Q: The target is coenzyme PQQ synthesis protein D (PqqD) from Actinomycetes.

Target sequence: MVTFAARVILTETEHGTVLLDERTGRYWITNDTATTVLRSFAEGGTVLDAASALCESNPGLDMNDAERDVTALLDQLRHGGLVLS

Starting nanobody, numbered sequentially: QVQLVESGGGLVQAGGSLTLSCVASGRSLFIPAMGWFRQAPGKEREFVAAIDLDTGSTNYADSVKGRFTISRDDAKNTVYLQMNSLKPEETAVYYCAASLLFEVGAGTGGYYYWGQGTQVTVSS

Predicted starting complex, target first:
């Protein structure tokens, strides 16, 4: 289970998702594909749940590749201090 | 995983031109932006140019405006840096960079993936 820090606000846009840290004012942008993953995490999804959602929205995407990409995004969320674990 | 491979570096005389290429593999999550940085011996890595892959918007360091052009070929997952009117002080290792989660205003800290770099040497 991936948990966003309480101070982080996610805003979906036409081109992706904006993540705002309300305490520091730091913010990050992502693309539409990342929005699928971030939405799944915000709804309590696991890495596998998010990877499954990617495969459903991207025909031909392999599940192993999807899991690897979700893990890479999660690593960047950790680097930014945006998630609790 | 995103892997970045730079090419096109080499030796060129001052006033000359050179085109660098960066091929991105593993674009499963679609990268929102890519950029070029450079590092001269004994100096910190510095921003050169960036392109927003959704909008096509470009941004350049003041020192290279009007001489360098960043562009892309989406079909080849490739970003280019055209460098004209090169100066000896632009001798550096040039790095391609990308991120899946791009922190606005963070300079080098906004980029997570980096290539190994390509050497550009501008002789006088």

A: All structures here, and all verdicts on whether a mutation helps, hurts or preserves binding, come from computation rather than measurement.

Q: What does Glu103Tyr do in the binder's CDR3?

A: Glu103 forms a salt bridge with target Arg26 and rests against Trp28. The mutation is predicted to impair binding. Tyrosine touches both residues but cannot pair charges with the arginine, which probably explains the loss.

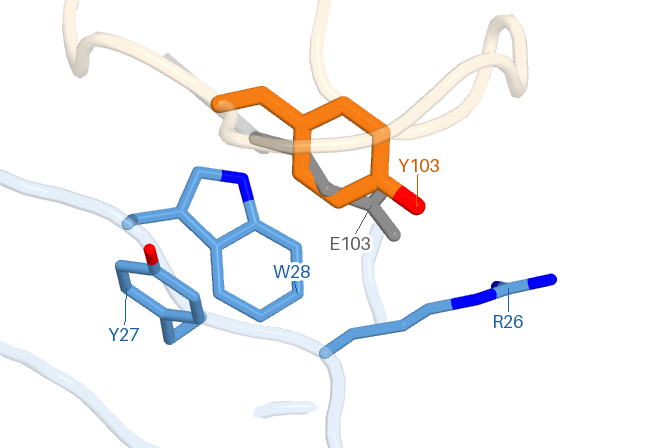
Glu103Tyr beside target Arg26, Tyr27 and Trp28, with the old side chain gray, the new one orange and target residues blue. Throughout, dashed lines are the polar contacts of just the one model drawn; the description keeps to bonds found in a majority of the models.

Q: And Pro32Ile, in CDR1?

A: Pro32 only grazes target Ile29, Thr30 and Asn31. Isoleucine is predicted to be beneficial, and this mutant becomes the current lead. It settles against Ile29 and Thr30, apparently filling space that proline leaves open.

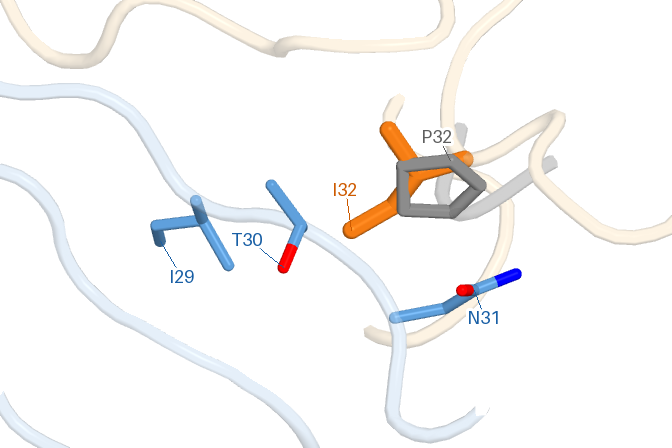
Pro32Ile with target Ile29, Thr30 and Asn31.

Q: What about Phe30Leu, in the same loop?

A: Phe30 contacts target Thr33, Ala34, Val37, Leu54, Asp69, Val70 and Leu73. The mutation is predicted to improve binding and is kept. Leucine retains only Thr33, Ala34, Asp69 and Leu73, but binder Ser28 and Ile31 gain hydrogen bonds to target Asp69 and Asn31. The smaller side chain may let the loop seat better.

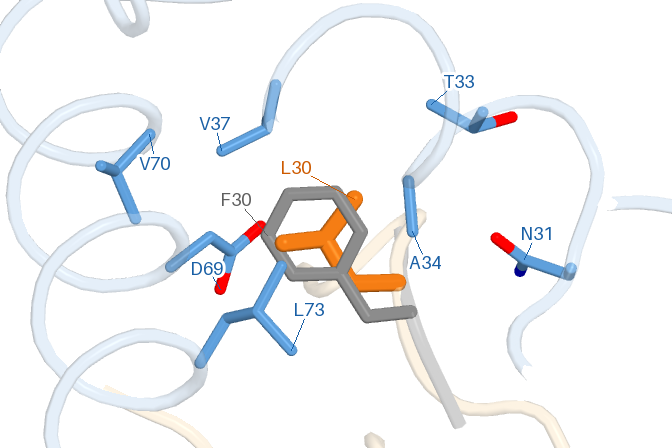
Phe30Leu among target residues including Thr33, Ala34, Asp69 and Leu73.

Q: How do Asp52Ile, Asp54Asn and Tyr112Glu fare together?

A: The CDR2 aspartates brush target Ile29 and His15, respectively, while Tyr112 in CDR3 lies against Ala72, Asp75 and Gln76, hydrogen-bonding to Asp75. The set is predicted to be beneficial and carries forward. Ile52 packs against Ile29 and Asn54 hydrogen-bonds to the His15 backbone, while Glu112 keeps only Gln76. The CDR2 gains may outweigh the losses, though no mutation is isolated.

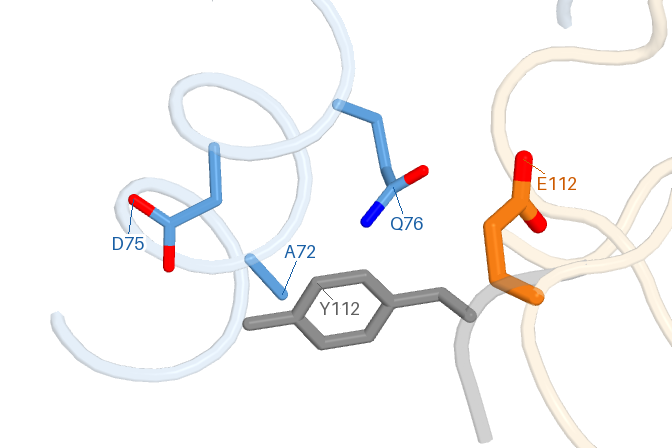
Tyr112Glu near target Ala72, Asp75 and Gln76.

Q: What happens with Leu101Glu?

A: Leu101, in CDR3, nestles among target Trp28, Gln76, Leu77 and Leu82. Glutamate is predicted to be strongly deleterious. No reliable bound arrangement emerges, probably because burying a charge in this largely nonpolar pocket is costly.

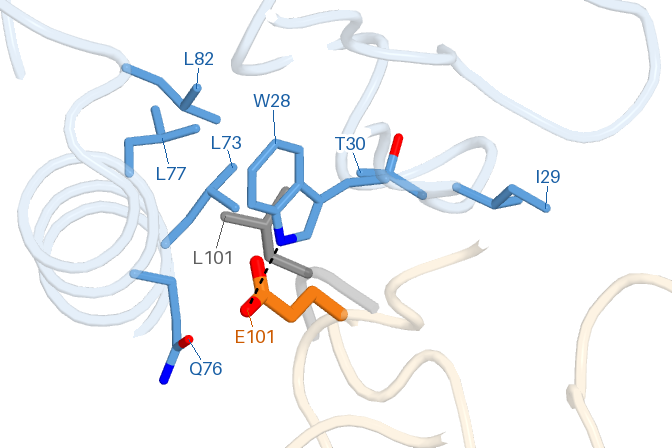
Leu101Glu with target residues including Trp28, Gln76, Leu77 and Leu82.

Q: And Leu101Phe with Glu103Arg and Val104Leu?

A: Leu101 occupies that pocket, Glu103 pairs with target Arg26, and Val104 makes a backbone-to-backbone hydrogen bond with target Tyr27. This mutant is predicted to impair binding severely. Phe101 reaches more of the pocket, but Arg103 puts a positive charge beside Arg26, and Leu104 loses its hold on Tyr27. Repulsion is a plausible cause, although the ring may also be too bulky.

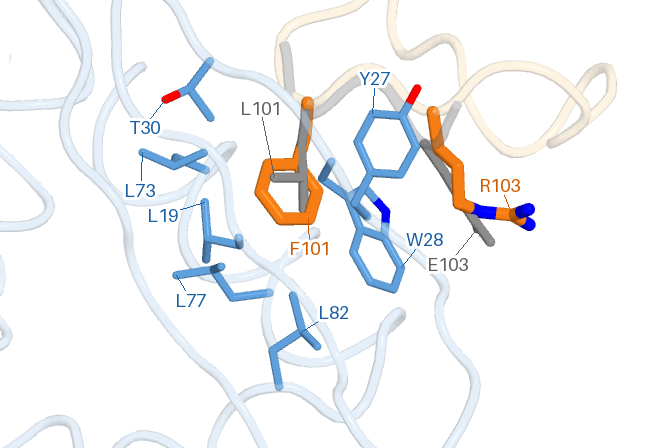
Leu101Phe and Glu103Arg with target residues including Tyr27, Trp28, Leu73 and Leu77.

Q: What of Ile52Leu, Phe102Arg and Val104Leu?

A: Ile52 and Phe102 lean on target Ile29, and the backbones of 102 and 104 bond to those of Ile29 and Tyr27. The combination is predicted to be neutral, so the current lead stands. All these contacts survive, perhaps because backbone pairing depends little on the side chain. Leu104 alone is therefore unlikely to explain the previous result.

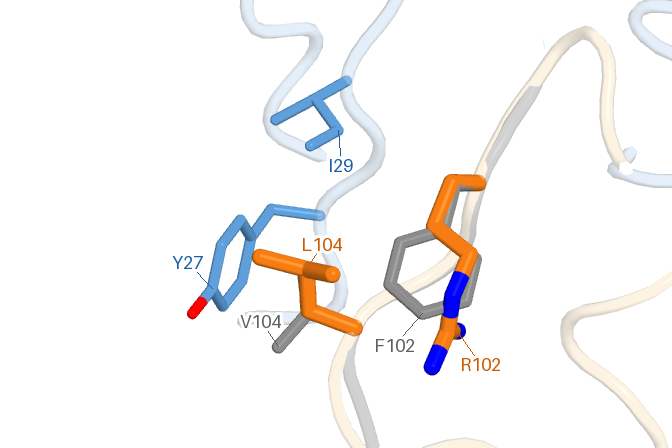
Phe102Arg and Val104Leu along target Tyr27 and Ile29.

Q: What follows from Ile31Leu, Ser99Val and Leu101Ile?

A: Ile31 bonds through its backbone to target Asn31, Ser99 in CDR3 has no lasting contact, and Leu101 sits in the Trp28 pocket. Together they are predicted to improve binding, and all are retained. Leu31 keeps the bond, Val99 skims Gln76, and Ile101 trades Leu82 for Thr30. Binder Leu100 regains target Leu73 and a backbone bond to Gln76, suggesting a better-seated CDR3.

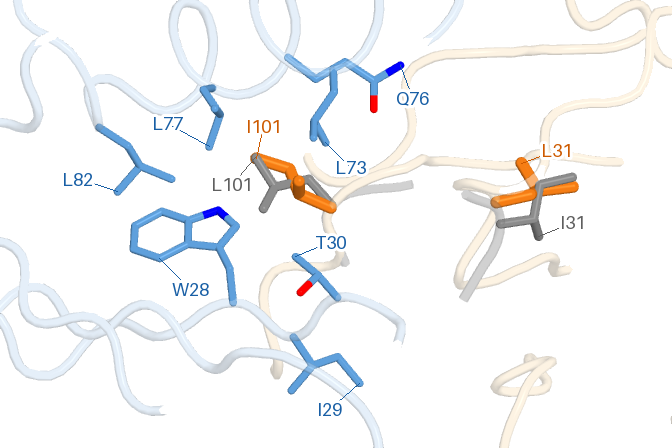
Leu101Ile and Ile31Leu with target residues including Trp28, Thr30, Gln76 and Leu77.

Q: How about Ser28Glu, Ile32Leu and Tyr113Leu?

A: Ser28 lightly touches target Asp69, Ile32 covers Ile29, Thr30 and Asn31, and Tyr113 in CDR3 hydrogen-bonds to Gln76. These mutations are predicted to be deleterious. Leu32 keeps its neighbors, but Glu28 and Leu113 make no stable contact, and binder Ile52 and Phe102 slip off Ile29. The lost bond and packing could both contribute.

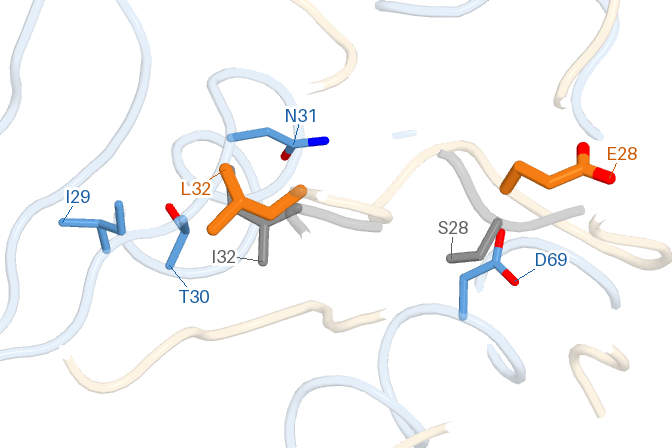
Ile32Leu and Ser28Glu with target Ile29, Thr30, Asn31 and Asp69.

Q: And Ser28Phe, Leu31Ile and Ile52Tyr?

A: Ser28 is just within reach of target Asp69, Leu31 has its backbone bond to Asn31, and Ile52 meets Ile29. The mutant is predicted to impair binding. Ile31 preserves the bond, but neither new aromatic ring finds a steady partner, and binder Phe102 also leaves Ile29. Weaker packing there may be partly responsible.

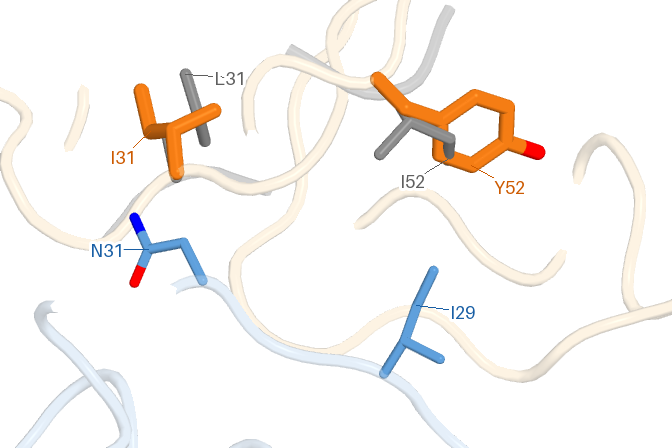
Leu31Ile and Ile52Tyr near target Ile29 and Asn31.

Q: What does Leu31Ile do alone?

A: Leu31 engages target Asn31 through its backbone. This reversal is predicted to be deleterious, so leucine probably contributed to the earlier gain. The bond persists, leaving the result unexplained by direct contacts. Binder Asn54 loses target Asn31 and Tyr113 loses its bond to Gln76, hinting at an indirect effect on loop shape.

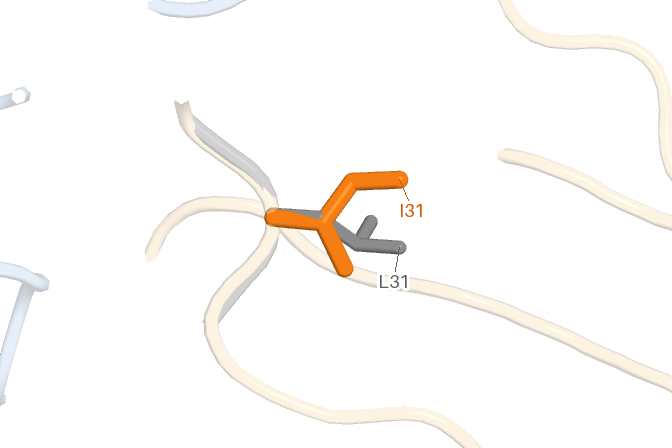
Leu31Ile, with no target residue near enough to be drawn.

Q: What about Ile32Tyr, Leu100Asn and Val104Asn?

A: Ile32 lies over target Ile29, Thr30 and Asn31, Leu100 against helical Ala72, Leu73 and Gln76, and Val104 along Tyr27. A large impairment of binding is predicted, with no dependable placement on the target. Tyrosine may crowd its site and the asparagines give up nonpolar packing, but their effects cannot be separated.

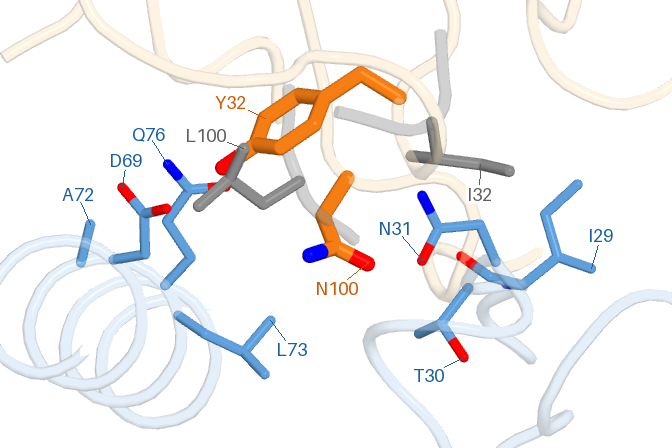
Leu100Asn and Ile32Tyr laid onto the earlier design's pose, with target residues including Ile29, Thr30, Leu73 and Gln76.

Q: How does Thr55Val fare in CDR2?

A: Thr55 scarcely reaches target His15. Valine is predicted to be neutral and is not adopted. It packs against His15, but this similarly sized side chain seems to add little.

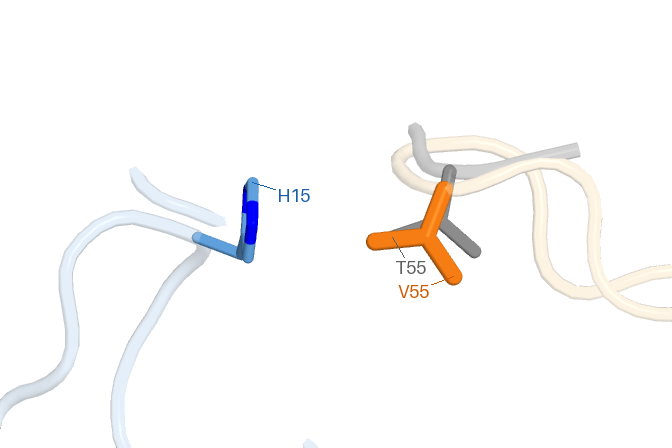
Thr55Val beside target His15.

Q: And Thr55Val combined with Ser28Thr and Gly107Pro?

A: Thr55 and Ser28 make glancing contact with target His15 and Asp69, respectively, and Gly107 in CDR3 has no regular partner. The trio is predicted to be beneficial and becomes the current lead. Val55 again meets His15, while Thr28 and Pro107 hold no steady contact. Binder Arg27, however, gains salt bridges to target Asp65 and Asp69. Since Val55 alone was neutral, the other mutations may help by shaping the loops.

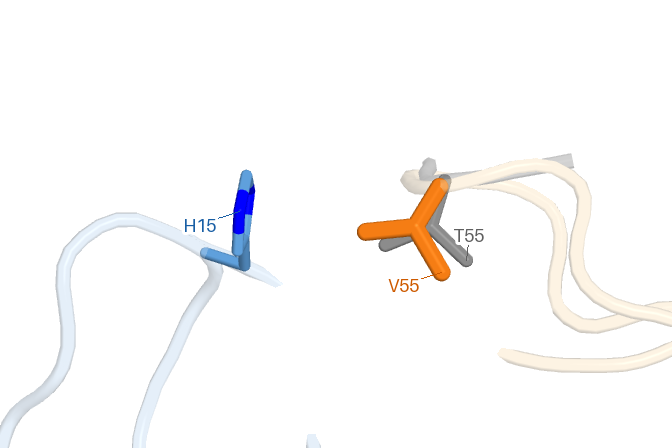
Thr55Val next to target His15.

Q: What does Ile32Val change?

A: Ile32 rests on target Ile29, Thr30 and Asn31. The predicted effect is neutral, and isoleucine stays. Valine reaches the same residues, so the extra carbon appears dispensable.

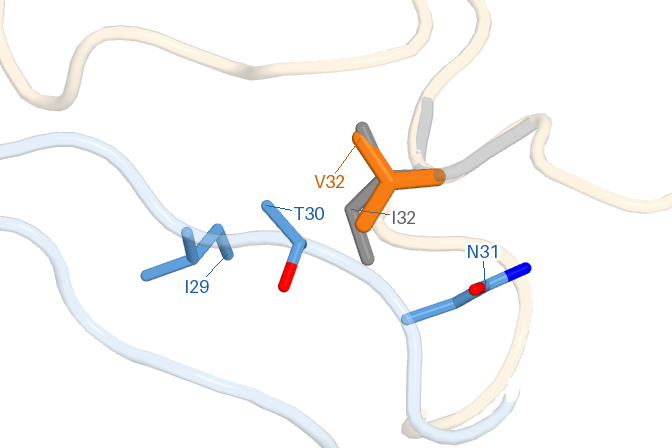
Ile32Val against target Ile29, Thr30 and Asn31.

Q: And Phe102Leu?

A: Phe102 packs against target Ile29 and pairs with its backbone. Leucine is predicted to leave binding about the same, and phenylalanine remains. Both interactions persist, suggesting, as Arg102 did, that the ring is not essential.

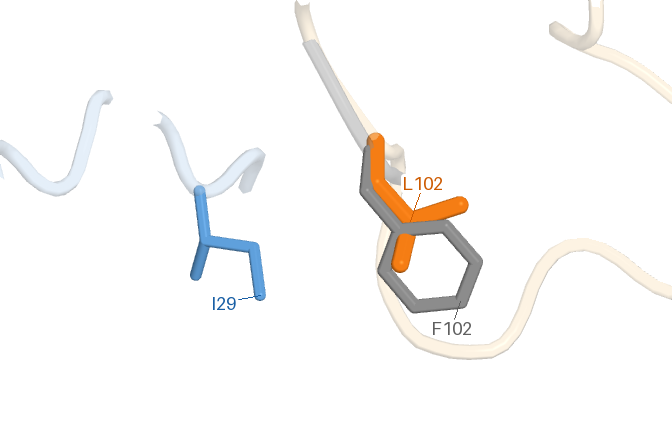
Phe102Leu beside target Ile29.

Q: Which design is best overall?

A: It is the current lead, predicted to bind far better than the start. It carries Ser28Thr, Phe30Leu, Ile31Leu, Pro32Ile, Asp52Ile, Asp54Asn, Thr55Val, Ser99Val, Leu101Ile, Gly107Pro and Tyr112Glu.

Its sequence: QVQLVESGGGLVQAGGSLTLSCVASGRTLLLIAMGWFRQAPGKEREFVAAIILNVGSTNYADSVKGRFTISRDDAKNTVYLQMNSLKPEETAVYYCAAVLIFEVGAPTGGYEYWGQGTQVTVSS

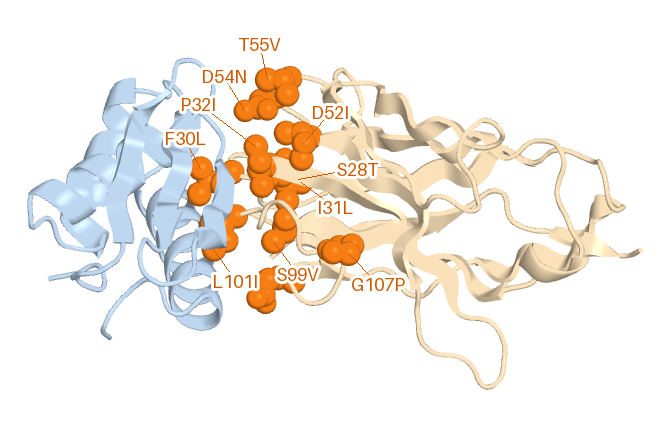
The final complex, with the target pale blue, the binder pale orange and side chains that differ from the start as orange spheres.

Q: What does this target want from a binder?

A: The predictions favor a CDR3 that pairs backbones with target Tyr27 and Ile29 through positions 104 and 102, where side chains can vary. They favor aliphatic residues at binder 100 and 101, against the Gln76 helix and Trp28, and glutamate at 103, facing Arg26.

In CDR1, they favor leucine at 30 and 31 and isoleucine or valine at 32. Binder Arg27 pairs with target Asp65 and Asp69, Ile52 covers Ile29, and Asn54 and Tyr113 hydrogen-bond to His15 and Gln76.

They argue against burying a charge at 101, giving up the acid at 103, or returning to isoleucine at 31. Aromatic rings at 32, 52 or 101 and asparagine at 100 or 104 also look unfavorable, though these appear only in combinations.